Designing a nanobody against a TfoX N-terminal domain-containing protein

The target, a bacterial TfoX N-terminal domain-containing protein: MSAKKTASAIPAAKLALYDRLLATDQGIERKGATIPYTSTNGKMFTYLSPTGDLRLRLPDEDRDAFMKKYRTKPVVQSDVVMKDWVGVPSALFARTAELKPYLAMSRAYAARLGTKKGPSATSSRPGRPPAARAPARRTTPSR

The starting nanobody, numbered sequentially along its chain: QVQLVESGGGLVQPGRSLRLSCAASGYTGDFDYMAWYRQAPGKQRELVASIILGSLTFYADSVKGRFTISRDNGKNTVYLQMNSLKPEDTAVYYCNVGDTGYWGQGTQVTVSS

Predicted complex (target, then binder):
Amino acid sequence: MSAKKTASAIPAAKLALYDRLLATDQGIERKGATIPYTSTNGKMFTYLSPTGDLRLRLPDEDRDAFMKKYRTKPVVQSDVVMKDWVGVPSALFARTAELKPYLAMSRAYAARLGTKKGPSATSSRPGRPPAARAPARRTTPSR
Amino acid sequence: QVQLVESGGGLVQPGRSLRLSCAASGYTGDFDYMAWYRQAPGKQRELVASIILGSLTFYADSVKGRFTISRDNGKNTVYLQMNSLKPEDTAVYYCNVGDTGYWGQGTQVTVSS
């Protein structure tokens, strides 16, 4: 799998839909040097596939309900069933208001899965680095 | 506070191999996203490889087929196996976890005859 080609191949329209969805929650930052994703406490809760399809992380009961309601399936990546992850159908991806509660649900779920700090230091939330977050360094050119 | 410790760098001849390691401390869990970046003198830091959700890997075109990223399950330790090294691979290599502002001091890799 080529990281460079995959990242450059994501359709601008799909990325715009993703950004529109993420903007419904001011506390979410889009990340990713290769594929766009979101995370909290070190755990991912959404990402775009290499072709720009939205994938969403949900707890078992909500995942099963989502799959039934939207007639979608678990994510399979490189022949591995990705536990907790579902694909979002294209028609639903454009329906930002309908997805908003699922985005919130997925973020909350990931926070429960999240990484804890060691005994000497504790952060209930990851990723709020001090000065620089992804410090002057980004998905591309500078660091 | 997260601390990242890269190791395994060195001076090697072209065509040889090195294996880099990075351990993140200050956390007891793991990150879904881990990556290696590098910065050559006078150049911007660039992504070399990433591993996502323990299985989805990405590589820069310049290293594809030669470098392999991997991690220990349930640990915040990431590795980079670098085979068939070339002079243009010379750089300081950094690991990153969570695609955030957490960076270590890096490990120098120098490939020179």
């Amino acid at each position: 799998m080529s990281a460079k080609k995959t990242a450059s191949a994501i359709p601008a329209a799909k990325l715009a839909l993703y950004d529109r969805l993420l903007a419904t929650d001011q506390g979410i930052e889009r990340k990713g040097a290769t594929i766009p994703y979101t995370s909290t406490n070190g755990k991912m809760f959404t990402y775009l596939s290499p072709t720009g399809d939205l994938r969403l992380r949900l707890p078992d009961e909500d995942r099963d309900a989502f799959m039934k309601k939207y007639r979608t399936k678990p994510v399979v990546q490189s022949d591995v069933v990705m536990k907790d992850w579902v694909g979002v159908p294209s028609a639903l991806f454009a329906r930002t208001a309908e997805l908003k509660p699922y985005l919130a649900m997925s973020r909350a779920y990931a926070a429960r899965l999240g990484t804890k700090k060691g005994p000497s230091a504790t952060s209930s939330r990851p990723g709020r680095p001090p000065a620089a977050r992804a410090p002057a360094r980004r998905t591309t050119p500078s660091r | 506070q997260v601390q990242l410790v890269e190791s395994g760098g060195g001076l090697v001849q072209p065509g040889r191999s090195l294996r880099l390691s990075c351990a993140a401390s200050g956390y007891t869990g793991d990150f879904d996203y881990m990556a290696w970046y590098r910065q050559a003198p006078g150049k911007q830091r660039e992504l070399v490889a990433s591993i996502i959700l323990g299985s989805l890997t990405f590589y820069a075109d310049s290293v594809k087929g030669r470098f392999t990223i991997s991690r220990d399950n349930g640990k915040n330790t990431v590795y980079l196996q670098m085979n068939s090294l070339k002079p243009e691979d010379t750089a300081v290599y950094y690991c990153n976890v969570g695609d955030t502002g957490y960076w270590g001091q890096g490990t120098q890799v120098t490939v020179s005859s």

Every structure and outcome here was computed from predictions of the binding interface, and none was measured.

Trial 1. Of the two, the starting design and its F58R variant, the better predicted binder was the starting design. F58, in the binder's CDR2, had rested against the target's loop residues T34 and I35. Arginine reached only I35, and the pose moved. A flexible, charged side chain probably covered this patch less well than a flat, nonpolar ring.

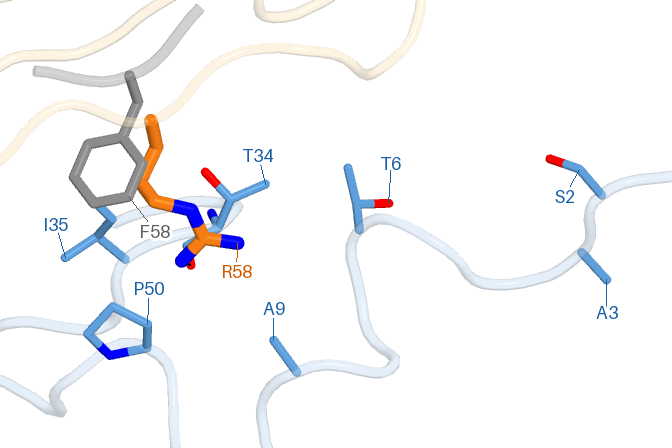
F58R near the target's T34, I35 and P50, with the old side chain gray, the new one orange and target residues blue. Only one of the repeated predictions is pictured each time, with dashes for its possible hydrogen bonds; some don't hold up in repeat predictions, and the text doesn't count them.

Trial 2. Introduced together, D32E and L53R were a large setback for predicted binding. In CDR1, D32 had formed salt bridges with the target's K43 and R57 and hydrogen bonds to the backbone of G42 and M44. In CDR2, L53 had nestled among the target's M44, Y47, M82 and W85. The variant could not be placed reliably. A longer acid might have strained the first site, or a charge disrupted the greasy second one.

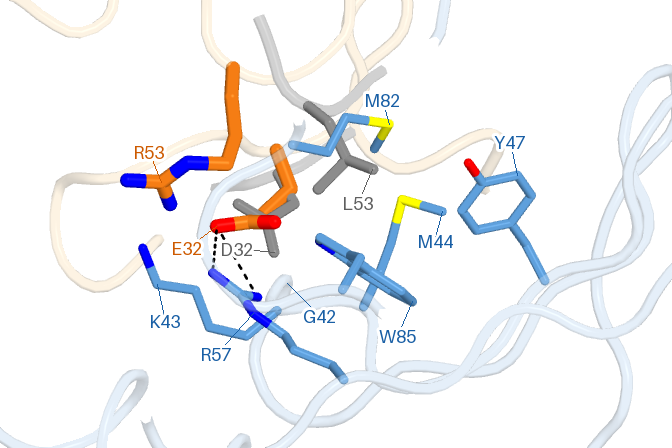
D32E and L53R with the target's K43, M44, Y47, R57, M82 and W85.

Trial 3. In silico, T57G with F58D lowered affinity for the target. The binder's T57 had made no lasting contact, and glycine merely grazed the target's I35. D58 hydrogen-bonded to the target's T34 and I35, but the binder shifted and its framework residue L47 left T34. The new bonds apparently did not compensate for losing the ring, though glycine may also have loosened CDR2.

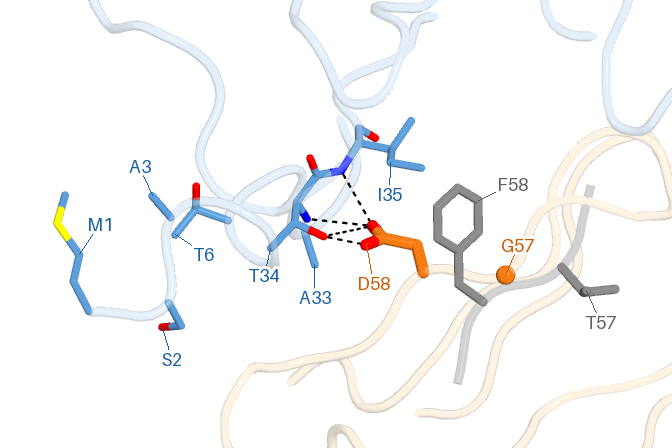
F58D and T57G beside the target's A33, T34 and I35.

Trial 4. There was reason to expect that D32A with G98T would make binding much weaker. No dependable pose emerged. Alanine could not replace the salt bridges from D32 to the target's K43 and R57, while threonine added bulk in CDR3 where G98 had brushed the target's K31 and Y37. Either edit could have been responsible.

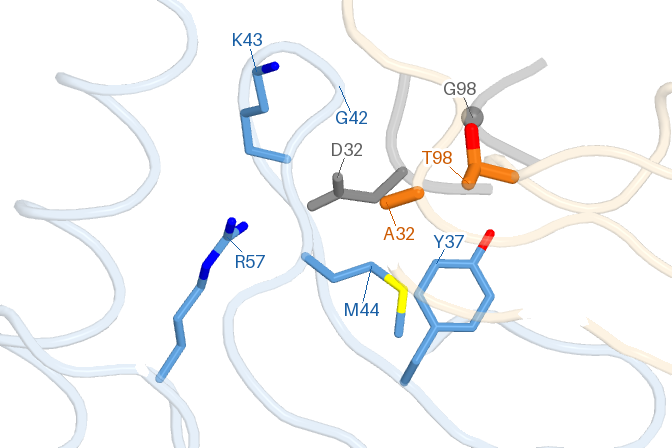
D32A and G98T near the target's Y37, K43, M44 and R57.

Trial 5. We tried T28Y, and modelled binding rose. T28, in CDR1, had hydrogen-bonded to the backbone of the target's K116. In the adjusted pose, tyrosine lay against the target's loop residue N41 instead, and its broad ring perhaps offered more than the lost bond had. This variant became the working design.

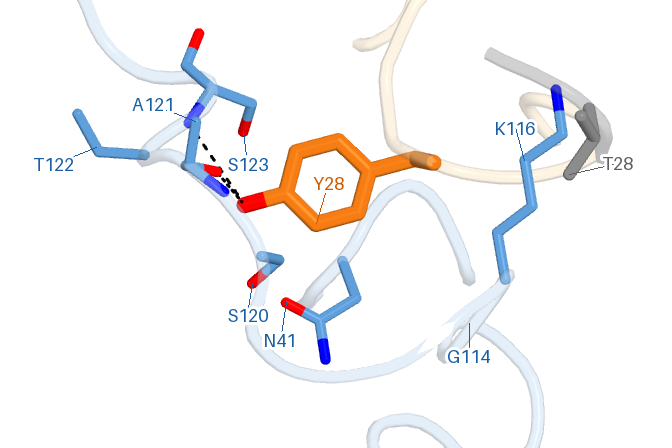
T28Y with the target's N41, G114 and K116, the old binder laid onto the new pose.

Trial 6. Between the working design and a variant carrying F58S and Y102Q, the prediction favored the working design. F58 by then spanned the target's T34, I35 and P50, whereas serine touched only T34. The binder's L56 picked up I35, but its L47 lost T34. Position 102, in CDR3, had no persistent contact either way, so the missing ring at 58 was the likelier cause.

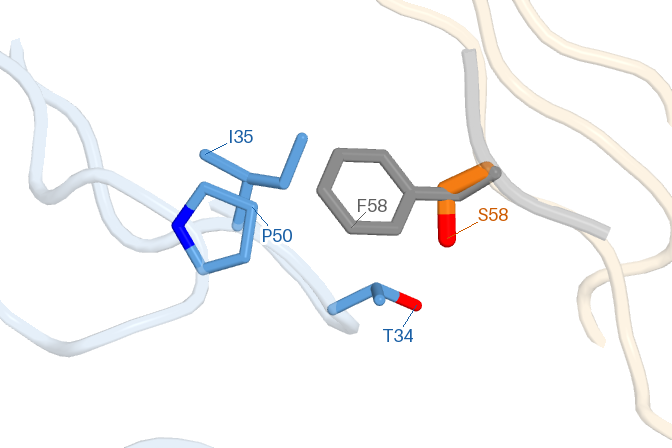
F58S beside the target's T34, I35 and P50.

Trial 7. Introduced into the working design, N96M was a setback for predicted binding. Neither residue held a contact from this CDR3 position, so the effect seemed indirect. As the pose changed, the binder's D99 traded its hydrogen bond to the target's G32 for one to S39 and a salt bridge with K31, and the binder's L47 came off T34.

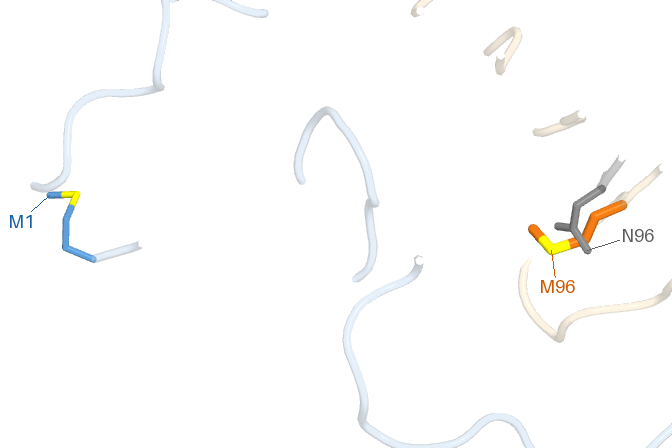
N96M shown with the target's M1.

Trial 8. In silico, I52N sharply lowered affinity. I52, in CDR2, had packed against the target's I35 and M44, and with asparagine there the complex could not be modelled with confidence. Burying a polar amide between two hydrophobic side chains probably cost favorable interactions with water and returned little.

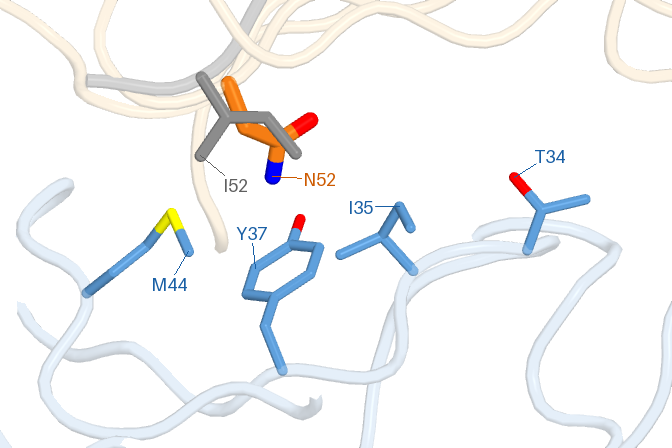
I52N with the target's T34, I35, Y37 and M44.

Trial 9. There was reason to expect that L53Y would weaken binding greatly. Leucine had fitted among the target's M44, Y47, M82 and W85, while tyrosine gave no trustworthy pose. Because this edit came alone, it showed how sensitive the position was. The pocket may have lacked room for a rigid ring or a partner for its hydroxyl.

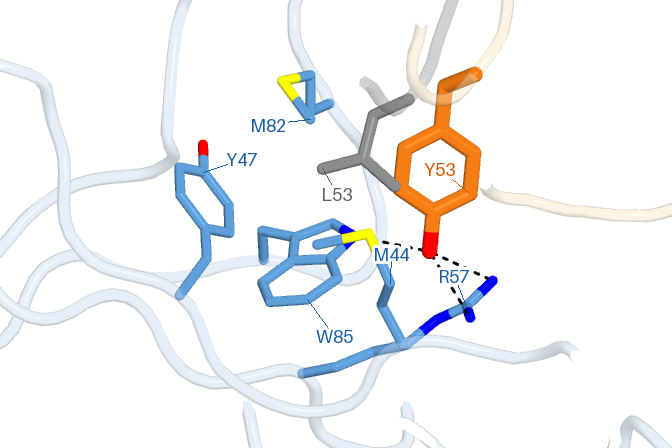
L53Y among the target's M44, Y47, R57, M82 and W85.

Trial 10. We tried D30Y, and modelled binding dropped. D30, in CDR1, had only skimmed the target's G42 and K43. Y30 made a backbone hydrogen bond with K43, and the binder's Y28 gained contact with the target's K117. These gains did not explain the decline, although removing a negative charge near a lysine might have contributed.

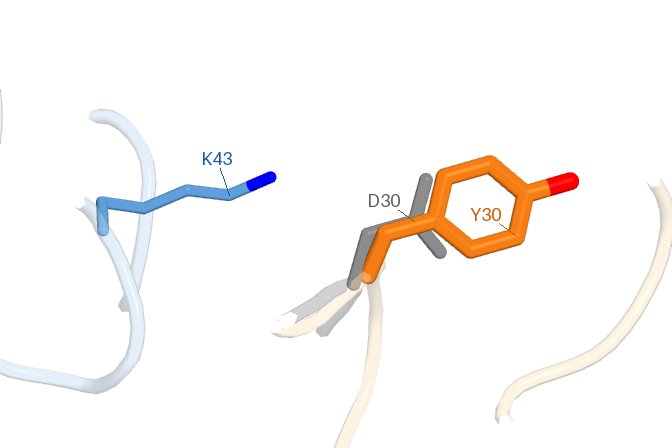
D30Y beside the target's K43.

Trial 11. Of the two, the working design and its G101Q variant, neither was clearly the better predicted binder. This CDR3 position had no stable contact before or after. The binder's D99 lost its contacts with the target's K31 and G32 as the pose moved, suggesting that these mattered little. G101 was retained.

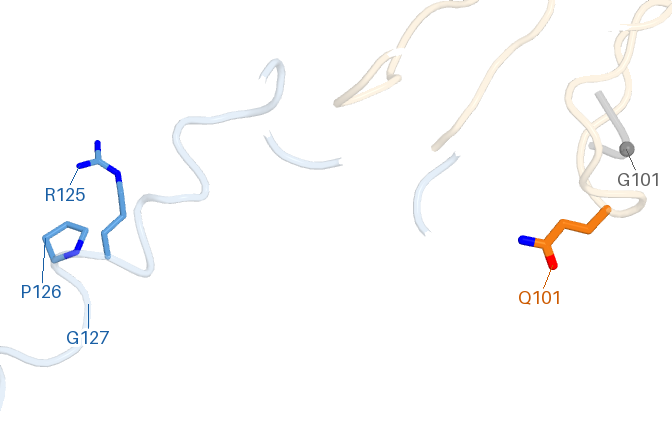
G101Q near the target's R125, P126 and G127.

Trial 12. Introduced together, G98Q and G101W were a major setback for predicted binding. G98 had made a backbone hydrogen bond with the target's K31; glutamine made one with Y37 instead and pressed against G42, which the binder's F31 no longer touched. W101 reached the target's R125 and P126. Glutamine may have crowded out F31, but the two edits could not be separated.

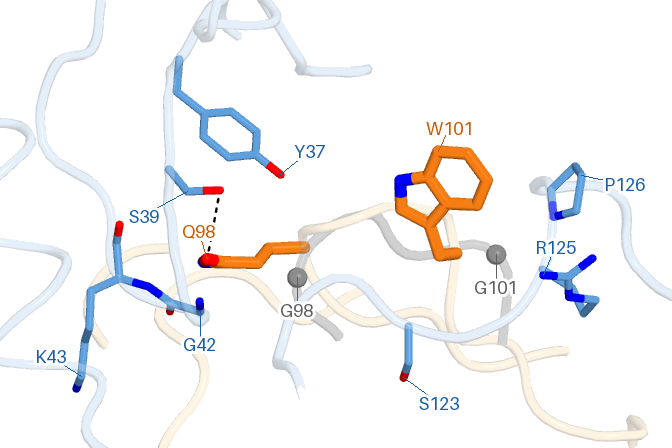
G98Q and G101W with the target's Y37, G42, R125 and P126.

Trial 13. In silico, I52Y with G101D raised affinity. Tyrosine kept isoleucine's contacts with the target's I35 and M44 and added Y37, although the binder's L47 slipped off T34. Unlike asparagine, it offered a broad hydrophobic face. D101 found no regular partner, making Y52 the more plausible, though unproven, source of the gain. Both edits entered the working design.

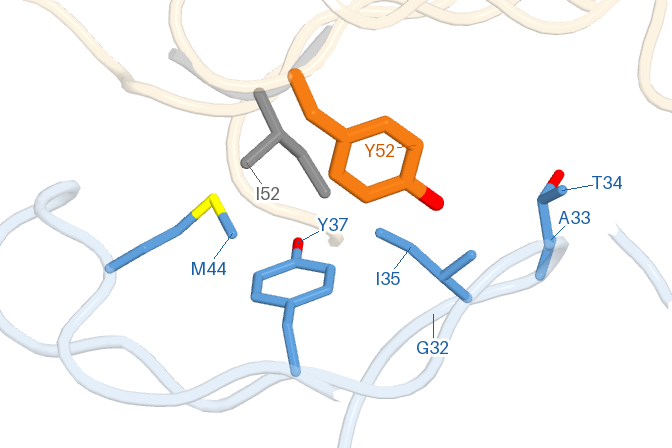
I52Y with the target's I35, Y37 and M44.

Trial 14. There was reason to expect that Y27F with L53K would make binding far weaker. Y27, in CDR1, had been in only faint contact with the target's P119, whereas L53 had filled the pocket of M44, Y47, M82 and W85. The variant had no credible placement. Lysine was the stronger suspect, since arginine and tyrosine at 53 had accompanied the same result.

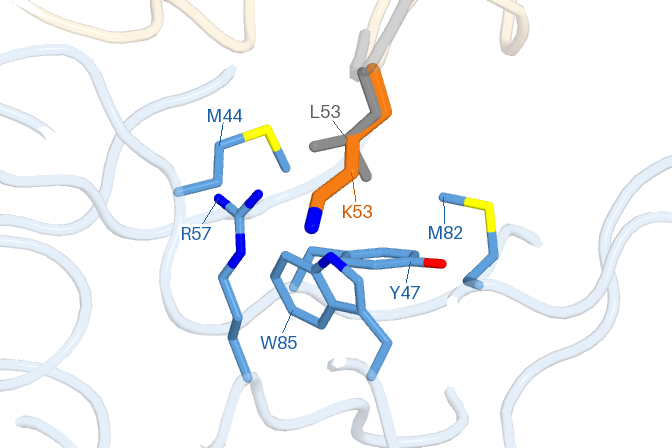
L53K with the target's M44, Y47, M82 and W85, the variant laid onto the earlier design's pose.

Trial 15. We tried D30Y with D32Q, and modelled binding fell. Glutamine preserved the backbone bonds of D32 and hydrogen-bonded to the target's R57, but lost the salt bridges to K43 and R57. Y30 reached the target's G118 and P119 while giving up the salt bridge D30 now made with K43. Lost charge pairing was a plausible cause, but D30Y had already hurt alone, so the share of D32Q was uncertain.

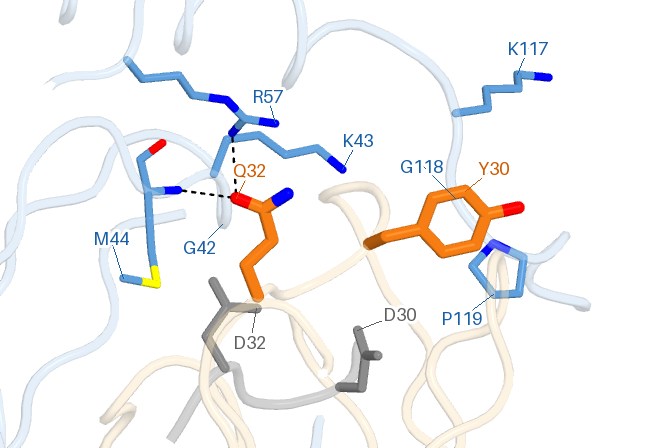
D32Q and D30Y near the target's K43, R57, G118 and P119.

Trial 16. Between the working design and a variant with Y27M and S55L, the prediction favored the variant. Where Y27 had grazed the target's P119, methionine settled against P126. In CDR2, S55 had hydrogen-bonded to the target's Q77; leucine lay across Q77, V80 and M82, extending the hydrophobic contact beside the binder's L53. Either edit might have supplied the gain, and both were carried forward.

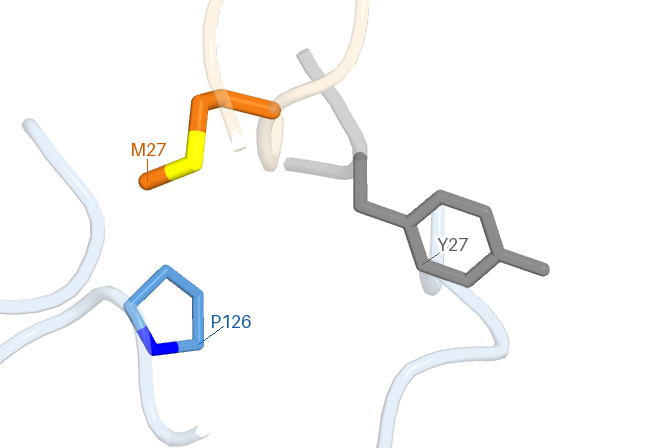
Y27M with the target's P126, the old binder laid onto the new pose.

Trial 17. Introduced into the working design, L55V was a roughly neutral change for predicted binding. Despite some movement of the pose, valine touched the same target residues as leucine: Q77, V80 and M82. This patch seemed to accept either branched hydrophobic side chain. L55 stayed.

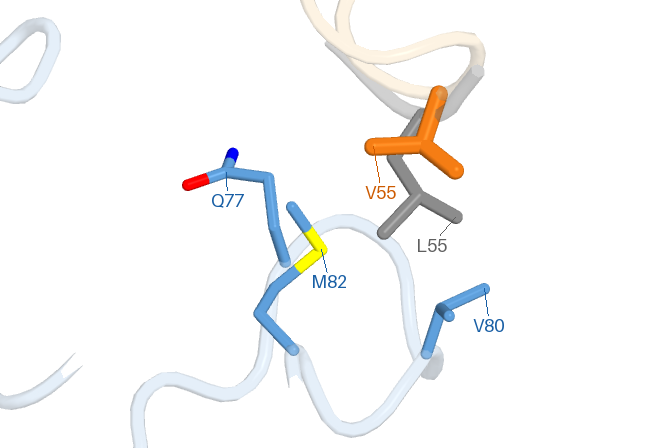
L55V beside the target's Q77, V80 and M82.

The best design overall came from trial 16 and carried Y27M, T28Y, I52Y, S55L and G101D. It had a confidently modelled interface and was predicted to bind far better than the start.

Its sequence: QVQLVESGGGLVQPGRSLRLSCAASGMYGDFDYMAWYRQAPGKQRELVASIYLGLLTFYADSVKGRFTISRDNGKNTVYLQMNSLKPEDTAVYYCNVGDTDYWGQGTQVTVSS

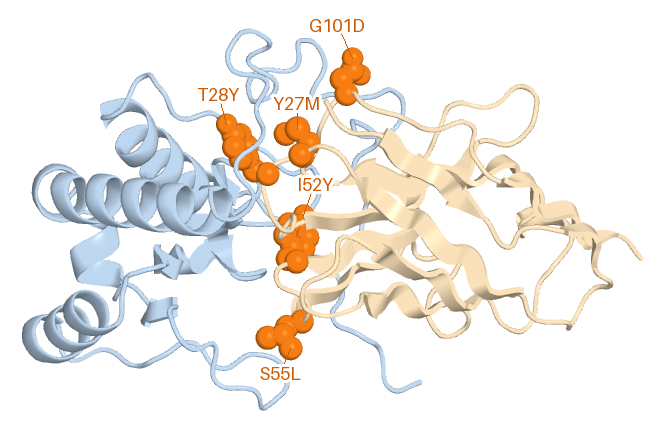
The final complex, with the target pale blue, the binder pale orange and side chains that differ from the start as orange spheres.

For this target, the predictions favored a hydrophobic CDR2 beside an acidic CDR1. In CDR2, that meant leucine at 53 in the pocket of the target's M44, Y47, M82 and W85, and phenylalanine at 58 over T34, I35 and P50. Tyrosine at 52 covered the target's I35, Y37 and M44 and finally also hydrogen-bonded to the backbone of I35, while leucine or valine at 55 suited V80 and M82. In CDR1, they favored aspartates at 30 and 32 near the target's K43, with D32 also reaching R57, and tyrosine at 28 against N41. The support for Y52 and M27 came only from paired edits.

The predictions argued against tyrosine or a positive charge at 53, a small polar residue at 52, losing the ring at 58, methionine at 96, and replacing either CDR1 aspartate or G98, although D32 and G98 were never changed alone. Added contacts did not guarantee better predicted binding; the gains came with edits that laid nonpolar surface on the target while leaving D32, L53 and F58 in place.